# A nanobody against a Nocardioidaceae single-stranded DNA-binding protein

The starting design was a 116-residue nanobody (VHH) that sat with all three complementarity-determining regions (CDRs) against a patch of strands and adjoining loops on its target, a single-stranded DNA-binding protein from Nocardioidaceae. All structures and outcomes described here were computed, and none was measured.

Target sequence: MPIIICFEGRLATEPELIKTPNTDTSVCEAVVMVNHRKKAGEEWVDADATRYEIKAWKRRAEALAARTIGDSIVVIGHVETTSWETDNGTKRYRDTVVVDAIGQTLTT

Starting nanobody: QVQLQESGGGLVQAGGSLRLSCAASGNTISTLEMGWYRQAPGKEREFVAGIIGIYTKYADSVKGRFTISRDNAKNTVYLQMNSLKPEDTAVYYCAAERAVSGERYWGQGTQVTVSS

Modelled complex:
Amino acid sequence: MPIIICFEGRLATEPELIKTPNTDTSVCEAVVMVNHRKKAGEEWVDADATRYEIKAWKRRAEALAARTIGDSIVVIGHVETTSWETDNGTKRYRDTVVVDAIGQTLTT
Amino acid sequence: QVQLQESGGGLVQAGGSLRLSCAASGNTISTLEMGWYRQAPGKEREFVAGIIGIYTKYADSVKGRFTISRDNAKNTVYLQMNSLKPEDTAVYYCAAERAVSGERYWGQGTQVTVSS
């Protein structure tokens, strides 16, 4: 069962477009930050942002690559996890959101 | 493929200031998460500060004293270190990390020595 996720956020990195050496398949990678606010007494203040690593393929990769840092986007995707072992034997995990649909936020 | 070169280290008295620079090549820093780490003699390398876009993060031991910043036009990251203490003595390393792969690149390090 895939983990489906939907969020609105801002690009925190310039999208990096990469082409595979054996095909014309494009992949684009970026970080999206989702800002939050929380109530502190009578005021609303910023809370820690949520960081998502996103990856888009093919036409979606080219669409993402045309965006720039600070752009507001909506992402619908599914989570994929990779893992590896560091030199000292520590296992590391990385979750990536693979984009299924992406759009530009109309309101900001 | 990303190459990082630190500079700006040296000897400074406690309470003093230094600014470290990290010049990057092989990739624009705007596609990367950038950071500073340090390693004191006999200790493990520890996180100092990180920057991604407009977002910054600091180790508790340096909050309020150190400021990370970047200049995309010069492809350079800075660490402004104020109110230096002897315990800040370490080799300082610049680091870059790719968004998805998590591949991390290290500079050669620059020595910072804070005398009491």

Residues are numbered sequentially along each chain, not by an antibody scheme. In CDR1, S30 made a backbone-to-backbone hydrogen bond with target E14, T31 lay against target E14 and E16, and E33 formed a salt bridge with target R51. In CDR2, I52 covered target A12, T13 and V31, while G53 hydrogen-bonded to the backbone of target A12. Binder Y55 rested on target M33, N35 and A49, with a hydrogen bond to N35.

CDR3 supplied salt bridges from E97 to target R94 and from R98 to target E16, although E97 also lay near the like charge of target E53. Binder A99 touched target A30, and V100 sat against target E29 and T96. Each variant was made from, and compared with, the best design so far, called the template.

## T31L

The CDR1 mutation T31L was predicted to be deleterious. Threonine had lain against target E14 and E16, and the leucine variant could not be placed reliably. A purely hydrocarbon side chain may have been a poor neighbour for two glutamates.

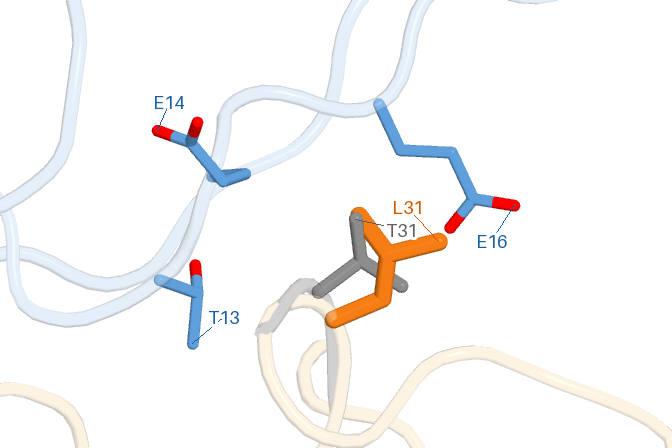
T31L beside target T13, E14 and E16, with the old side chain in gray, the new one in orange and target residues in blue. Throughout, dashed lines are the polar contacts of just the one model drawn; only those that persist from model to model count as bonds in the text.

## S30Y

S30Y, one position earlier, was also predicted to be deleterious. The serine had bonded to target E14 through its backbone, which tyrosine could in principle do too. No dependable pose emerged, so crowding by the ring remained only a possible explanation.

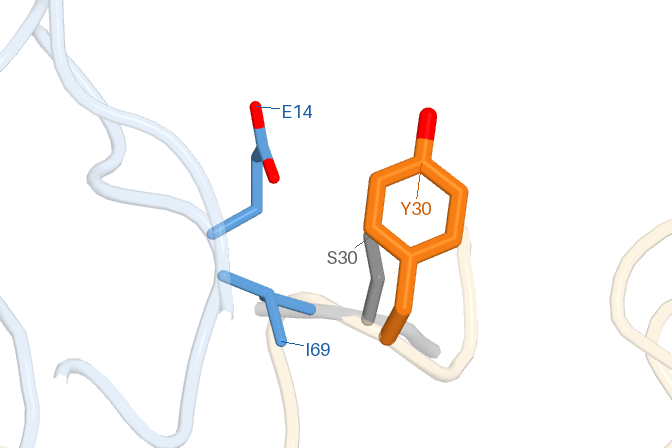
S30Y shown with target E14 and I69.

## Y55L

In CDR2, Y55L was predicted to be deleterious. Tyrosine had spread over target M33, N35 and A49 and hydrogen-bonded to N35. Leucine offers neither a flat ring nor a polar group, which may explain why the variant had no well-defined position on the target.

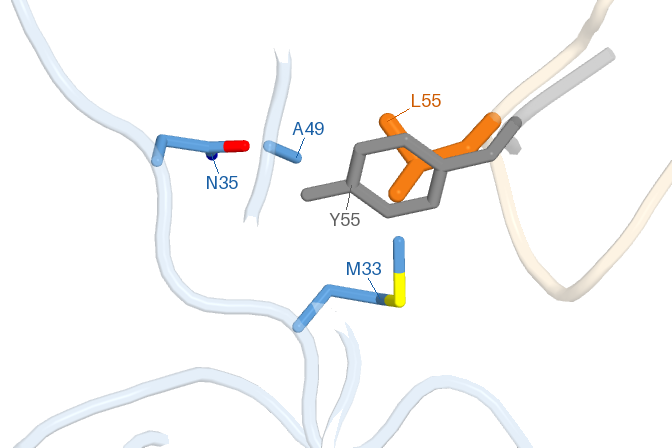
Y55L next to target M33, N35 and A49.

## Y55W

Y55W was predicted to be beneficial, and this variant became the template. Tryptophan kept the contacts with target M33 and N35, including the hydrogen bond, and touched A12 in place of A49. Like tyrosine, it combines an aromatic face with a hydrogen-bond donor, and its broader ring plausibly covered this patch better in this background.

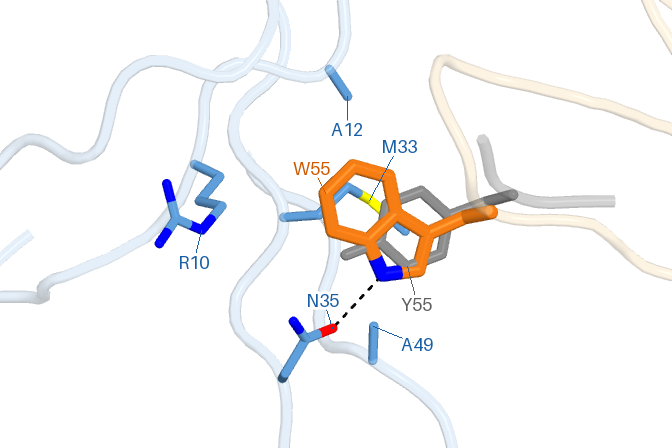
Y55W among target R10, A12, M33, N35 and A49.

## L32I, W55T and S101W

Together, L32I, W55T and S101W were predicted to be strongly deleterious, and the variant lacked a reliable pose. Binder L32 and S101 had only grazed target T13 and R94, respectively, whereas W55 had engaged target A12, M33 and N35. Loss of that ring was a plausible cost, but it could not be separated from the other two changes.

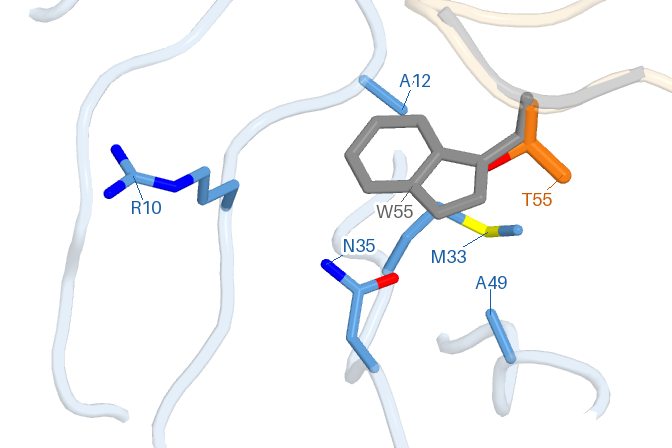
W55T, overlaid on the template's pose, with target A12, M33 and N35.

## S30R, E33Y and R98Q

The combination of S30R, E33Y and R98Q was predicted to be strongly deleterious. It removed the binder charges that had paired with target R51 and E16, and put a long cation where serine had made a backbone bond to target E14. The complex became uncertain, perhaps because neutral tyrosine and glutamine could not replace the salt bridges.

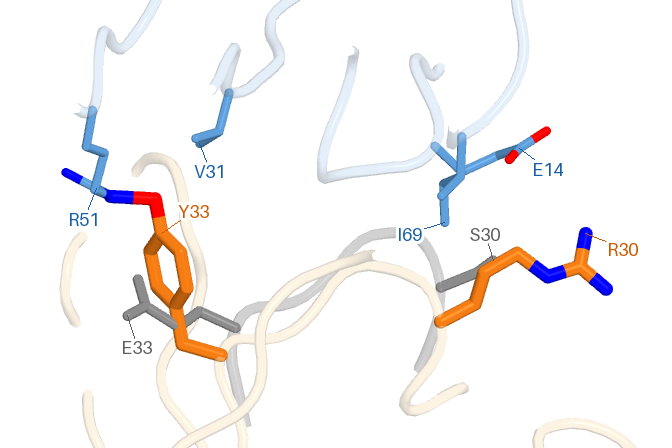
S30R and E33Y with target E14, V31, R51 and I69.

## E33W, V100Y and G102Y

Introducing E33W, V100Y and G102Y was predicted to be strongly deleterious, with no convincing placement of the nanobody. In the template, E33 had paired with target R51, V100 had contacted target E29 and T96 and made a backbone hydrogen bond to R94, and G102 had brushed that same arginine. Either the lost charge or the bulk of three aromatic side chains could have been responsible.

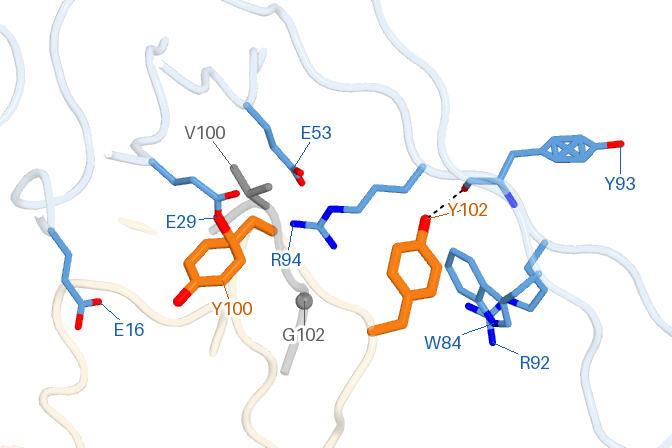
V100Y and G102Y near target E29, E53, W84 and R94.

## T31L in the W55 background

T31L, now made on the tryptophan-bearing template, was again predicted to be deleterious. Here threonine had touched only target E14, and leucine reached both E14 and E16. In CDR3, however, A99 lost target A30 and V100 lost target T96, while E97 was no longer near target E53. The extra local contact appeared to come at the expense of the fit of another loop.

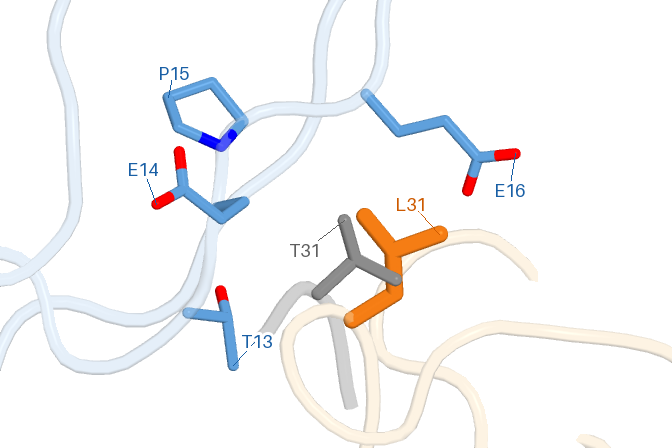
T31L alongside target T13, E14, P15 and E16.

## W55Y, R98K and V100I

The conservative set W55Y, R98K and V100I was predicted to be strongly deleterious. It altered the ring on target M33 and N35, the cation paired with target E16, and the branched side chain against target E29 and T96. With no trustworthy pose the cause stayed unresolved, but preserving each residue's chemical class was evidently not enough.

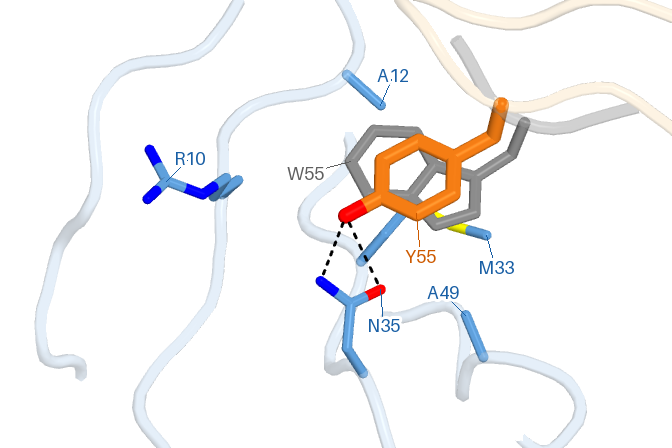
W55Y facing target A12, M33, N35 and A49.

## G53L

G53L alone was predicted to be strongly deleterious. The glycine had made a main-chain hydrogen bond with target A12, and the variant found no settled pose. Glycine permits close backbone approach and conformations that other residues resist, and leucine probably interfered with one or both.

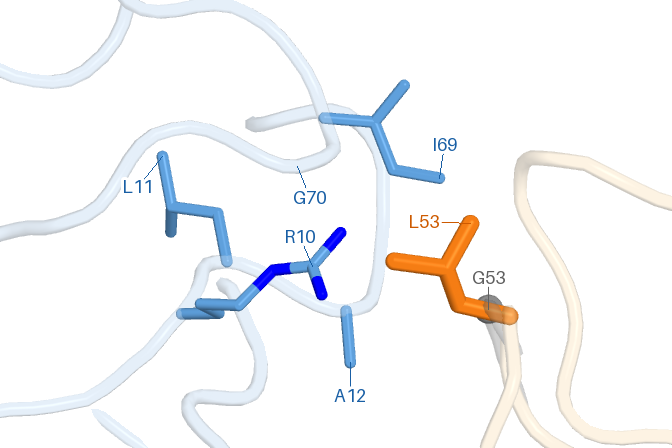
G53L with target R10, L11, A12, I69 and G70.

## W55G

Removing the side chain through W55G was predicted to be strongly deleterious. Nothing remained of the ring that had covered target A12, M33 and N35, and the binding geometry became uncertain. Taken with Y55L, this suggested that the patch called for an aromatic residue.

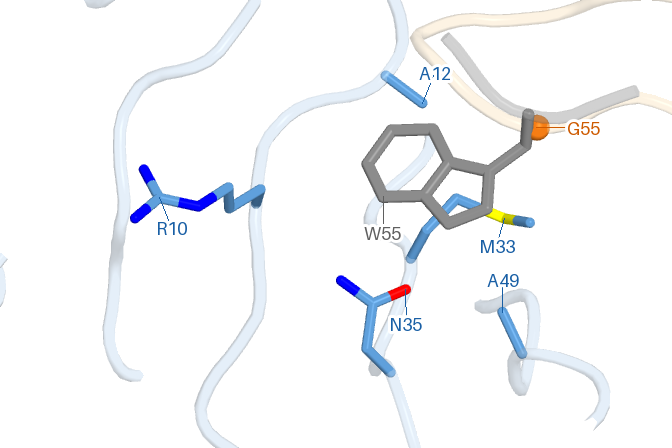
W55G, superimposed on the template's pose, with target A12, M33 and N35.

## R98A

The CDR3 mutation R98A was predicted to be strongly deleterious. Alanine has neither the reach nor the charge to keep the salt bridge with target E16, and no reliable complex was obtained. As a single change, it pointed to this arginine as an important anchor.

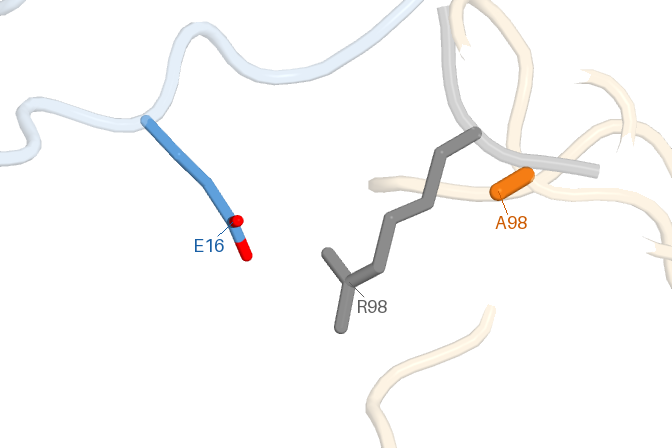
R98A opposite target E16.

## V100I

V100I, which added just one carbon, was predicted to be strongly deleterious. Valine had fitted against target E29 and T96 with its backbone bonded to target R94, but the isoleucine variant could not be positioned with confidence. Extending a side chain that branches so near the backbone may have disturbed a close fit.

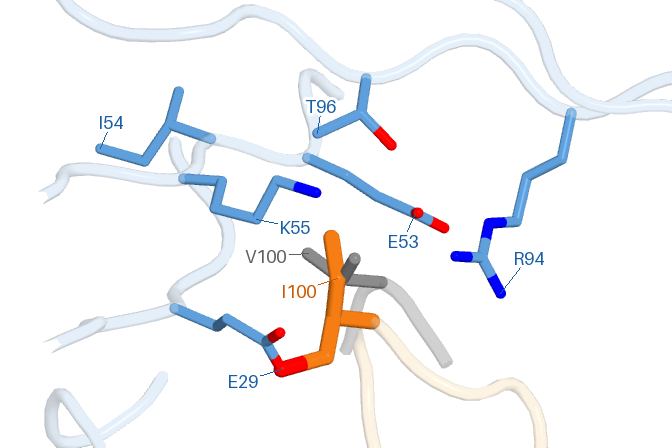
V100I among target E29, E53, K55, R94 and T96.

## E33N, E97T and S101T

The mutations E33N, E97T and S101T were jointly predicted to be strongly deleterious and gave no clear pose. They removed the acidic partners of target R51 and R94 and altered a serine that scarcely met R94. Any relief of repulsion between binder E97 and target E53 was apparently outweighed, though the individual costs were unknown.

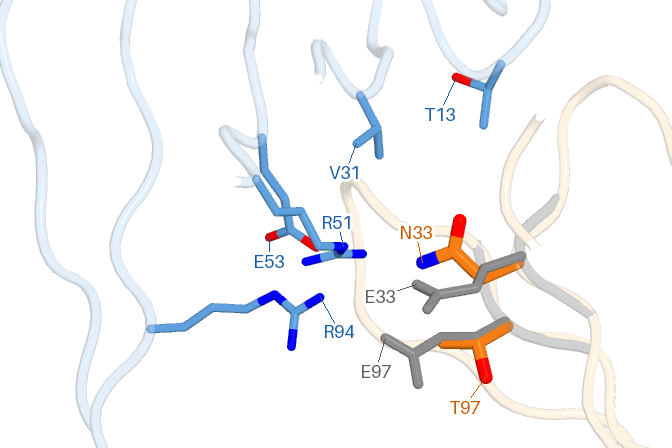
E33N and E97T, laid onto the template's pose, with target R51, E53 and R94.

## A99P

A99P was predicted to be beneficial and joined W55 in the template. Proline retained alanine's contact with target A30 and added V31, while the backbone of neighbouring binder V100 gained a hydrogen bond to target E53. The proline ring restricts the main chain, so it may have both supplied nonpolar surface and held CDR3 in a shape suited to the target's strands.

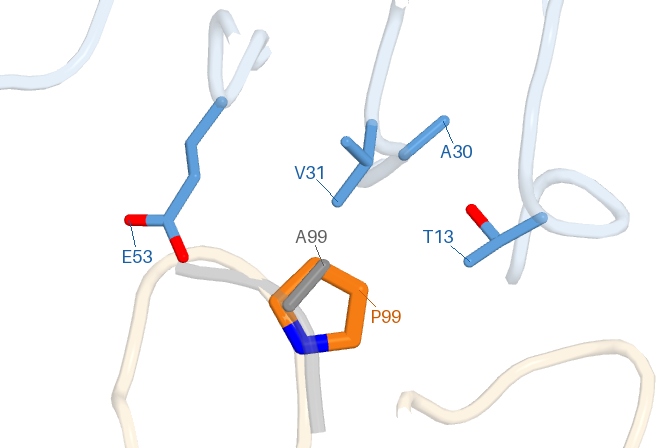
A99P beside target T13, A30, V31 and E53.

## T28R, L32Y and V100F

Combining T28R, L32Y and V100F was predicted to be strongly deleterious. Binder position 28 still made no lasting contact, and position 32 still only skimmed target T13. F100 added contacts with target E53 and I54 but lost the backbone hydrogen bond to E53.

Elsewhere, binder W55 gained target R10, but T31 left target E14 and E97 parted from target E53 and its salt-bridge partner R94. The added packing seemed not to repay the lost polar interactions.

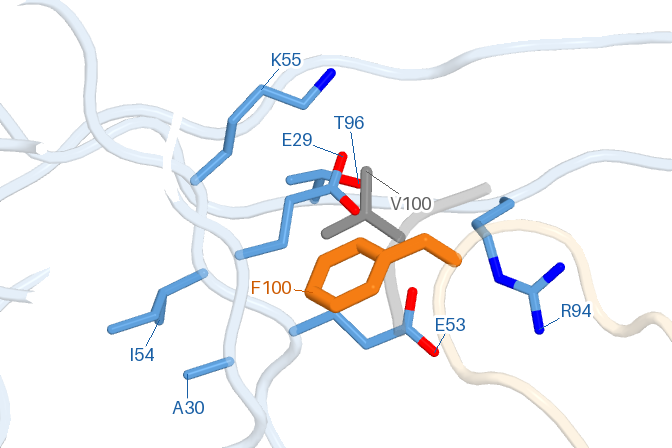
V100F with target E29, E53, I54, R94 and T96.

## V100L

V100L was predicted to be neutral, so the template kept valine. Leucine preserved the contacts with target E29 and T96 and the backbone bonds to E53 and R94. It also lay against target E53 and K55, but binder P99 lost target A30, and these changes may have cancelled. Leucine branches farther from the backbone than isoleucine, a possible reason for its tolerance, although isoleucine had been tried only before A99P.

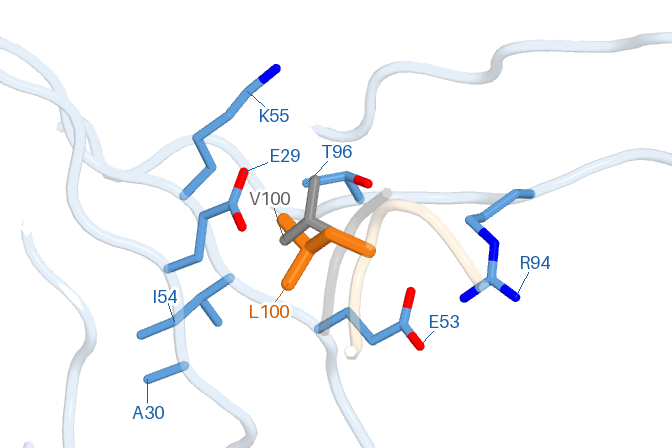
V100L near target E29, A30, E53, K55 and T96.

## S30T, T31R and W55Y

As a group, S30T, T31R and W55Y were predicted to be beneficial, and all three entered the template. T30 kept the backbone bond to target E14. R31 lay along both target E14 and E16, where its positive charge plausibly suited the acidic surface, although no salt bridge was seen. Unlike leucine at this position, it reached E16 with the CDR3 contacts intact.

The restored Y55 exchanged target A12 for A49 and retained M33 and the hydrogen bond to N35. Since tryptophan had earlier outperformed tyrosine, the gain may have arisen in CDR1, but no variant isolated its source.

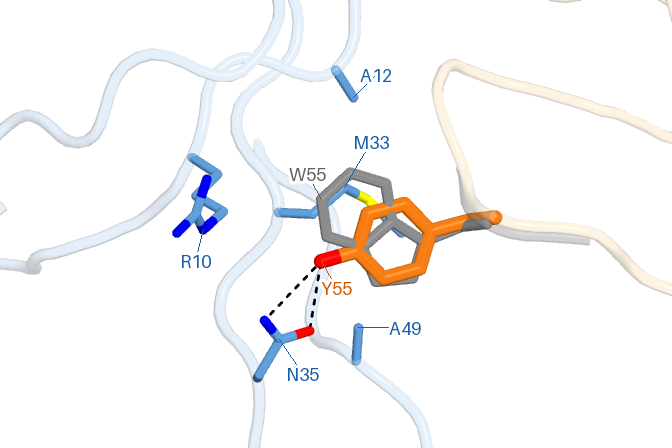
W55Y against target A12, M33, N35 and A49.

## T28R, V100F and S101T

The set T28R, V100F and S101T was predicted to be deleterious. Binder R28 and R31 both formed salt bridges with target E14, and T30 gained a hydrogen bond to E14 and a contact with target I69. F100 kept its backbone bonds and added target A30, E53 and I54, while T101 remained marginal to target R94.

Against these gains, binder P99 lost target A30, and E97 left target E53 and lost its salt bridge to R94. Both F100 variants lacked that bridge, hinting that it mattered more than the new contacts, but both also carried R28, so the ring alone could not be blamed.

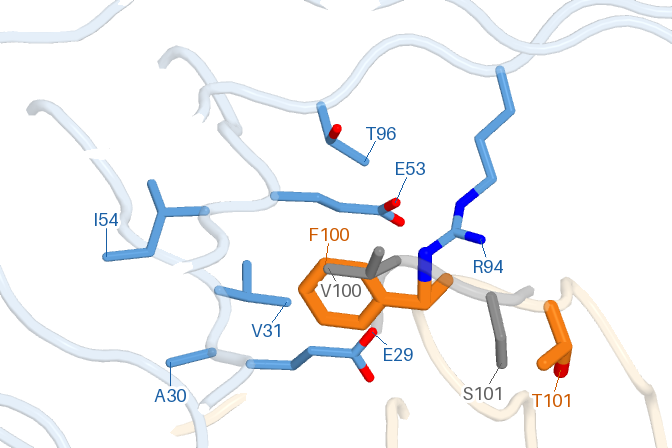
V100F and S101T with target E29, A30, E53, I54 and R94.

## The design carrying S30T, T31R and A99P

The best design differed from the start by S30T, T31R and A99P, with position 55 back at tyrosine. It was predicted to be far better than the starting nanobody, and its confidently modelled interface also included a hydrogen bond from binder N27 to target E16.

Final nanobody: QVQLQESGGGLVQAGGSLRLSCAASGNTITRLEMGWYRQAPGKEREFVAGIIGIYTKYADSVKGRFTISRDNAKNTVYLQMNSLKPEDTAVYYCAAERPVSGERYWGQGTQVTVSS

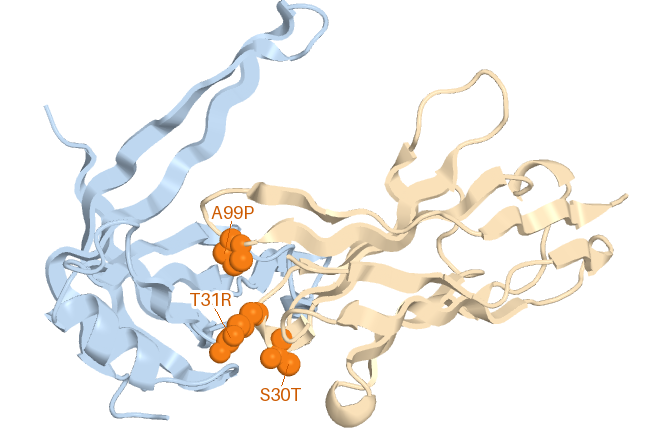
The whole final complex, with the target in pale blue, the binder in pale orange and the side chains that differ from the start as orange spheres.

## What the target wants from a binder

The predictions favored charged binder residues matched to specific partners: E33 to target R51, E97 to target R94 and R98 to target E16, of which only R98 was tested alone. In CDR2, they favored glycine at 53 and an aromatic, hydrogen-bonding tyrosine or tryptophan at 55, beside the nonpolar I52, which was never varied. In CDR3, they favored proline at 99, followed by valine or leucine at 100 with its backbone bonded to target E53 and R94. In CDR1, T30 and R31 together appeared to suit the acidic patch of target E14 and E16.

The changes to avoid were leucine at binder positions 31 or 53, tyrosine at 30, a non-aromatic residue at 55 and isoleucine at 100. Combinations that removed salt bridges or put an aromatic ring at 100 also fared poorly. Extra contacts did not improve predicted binding when they displaced established ones.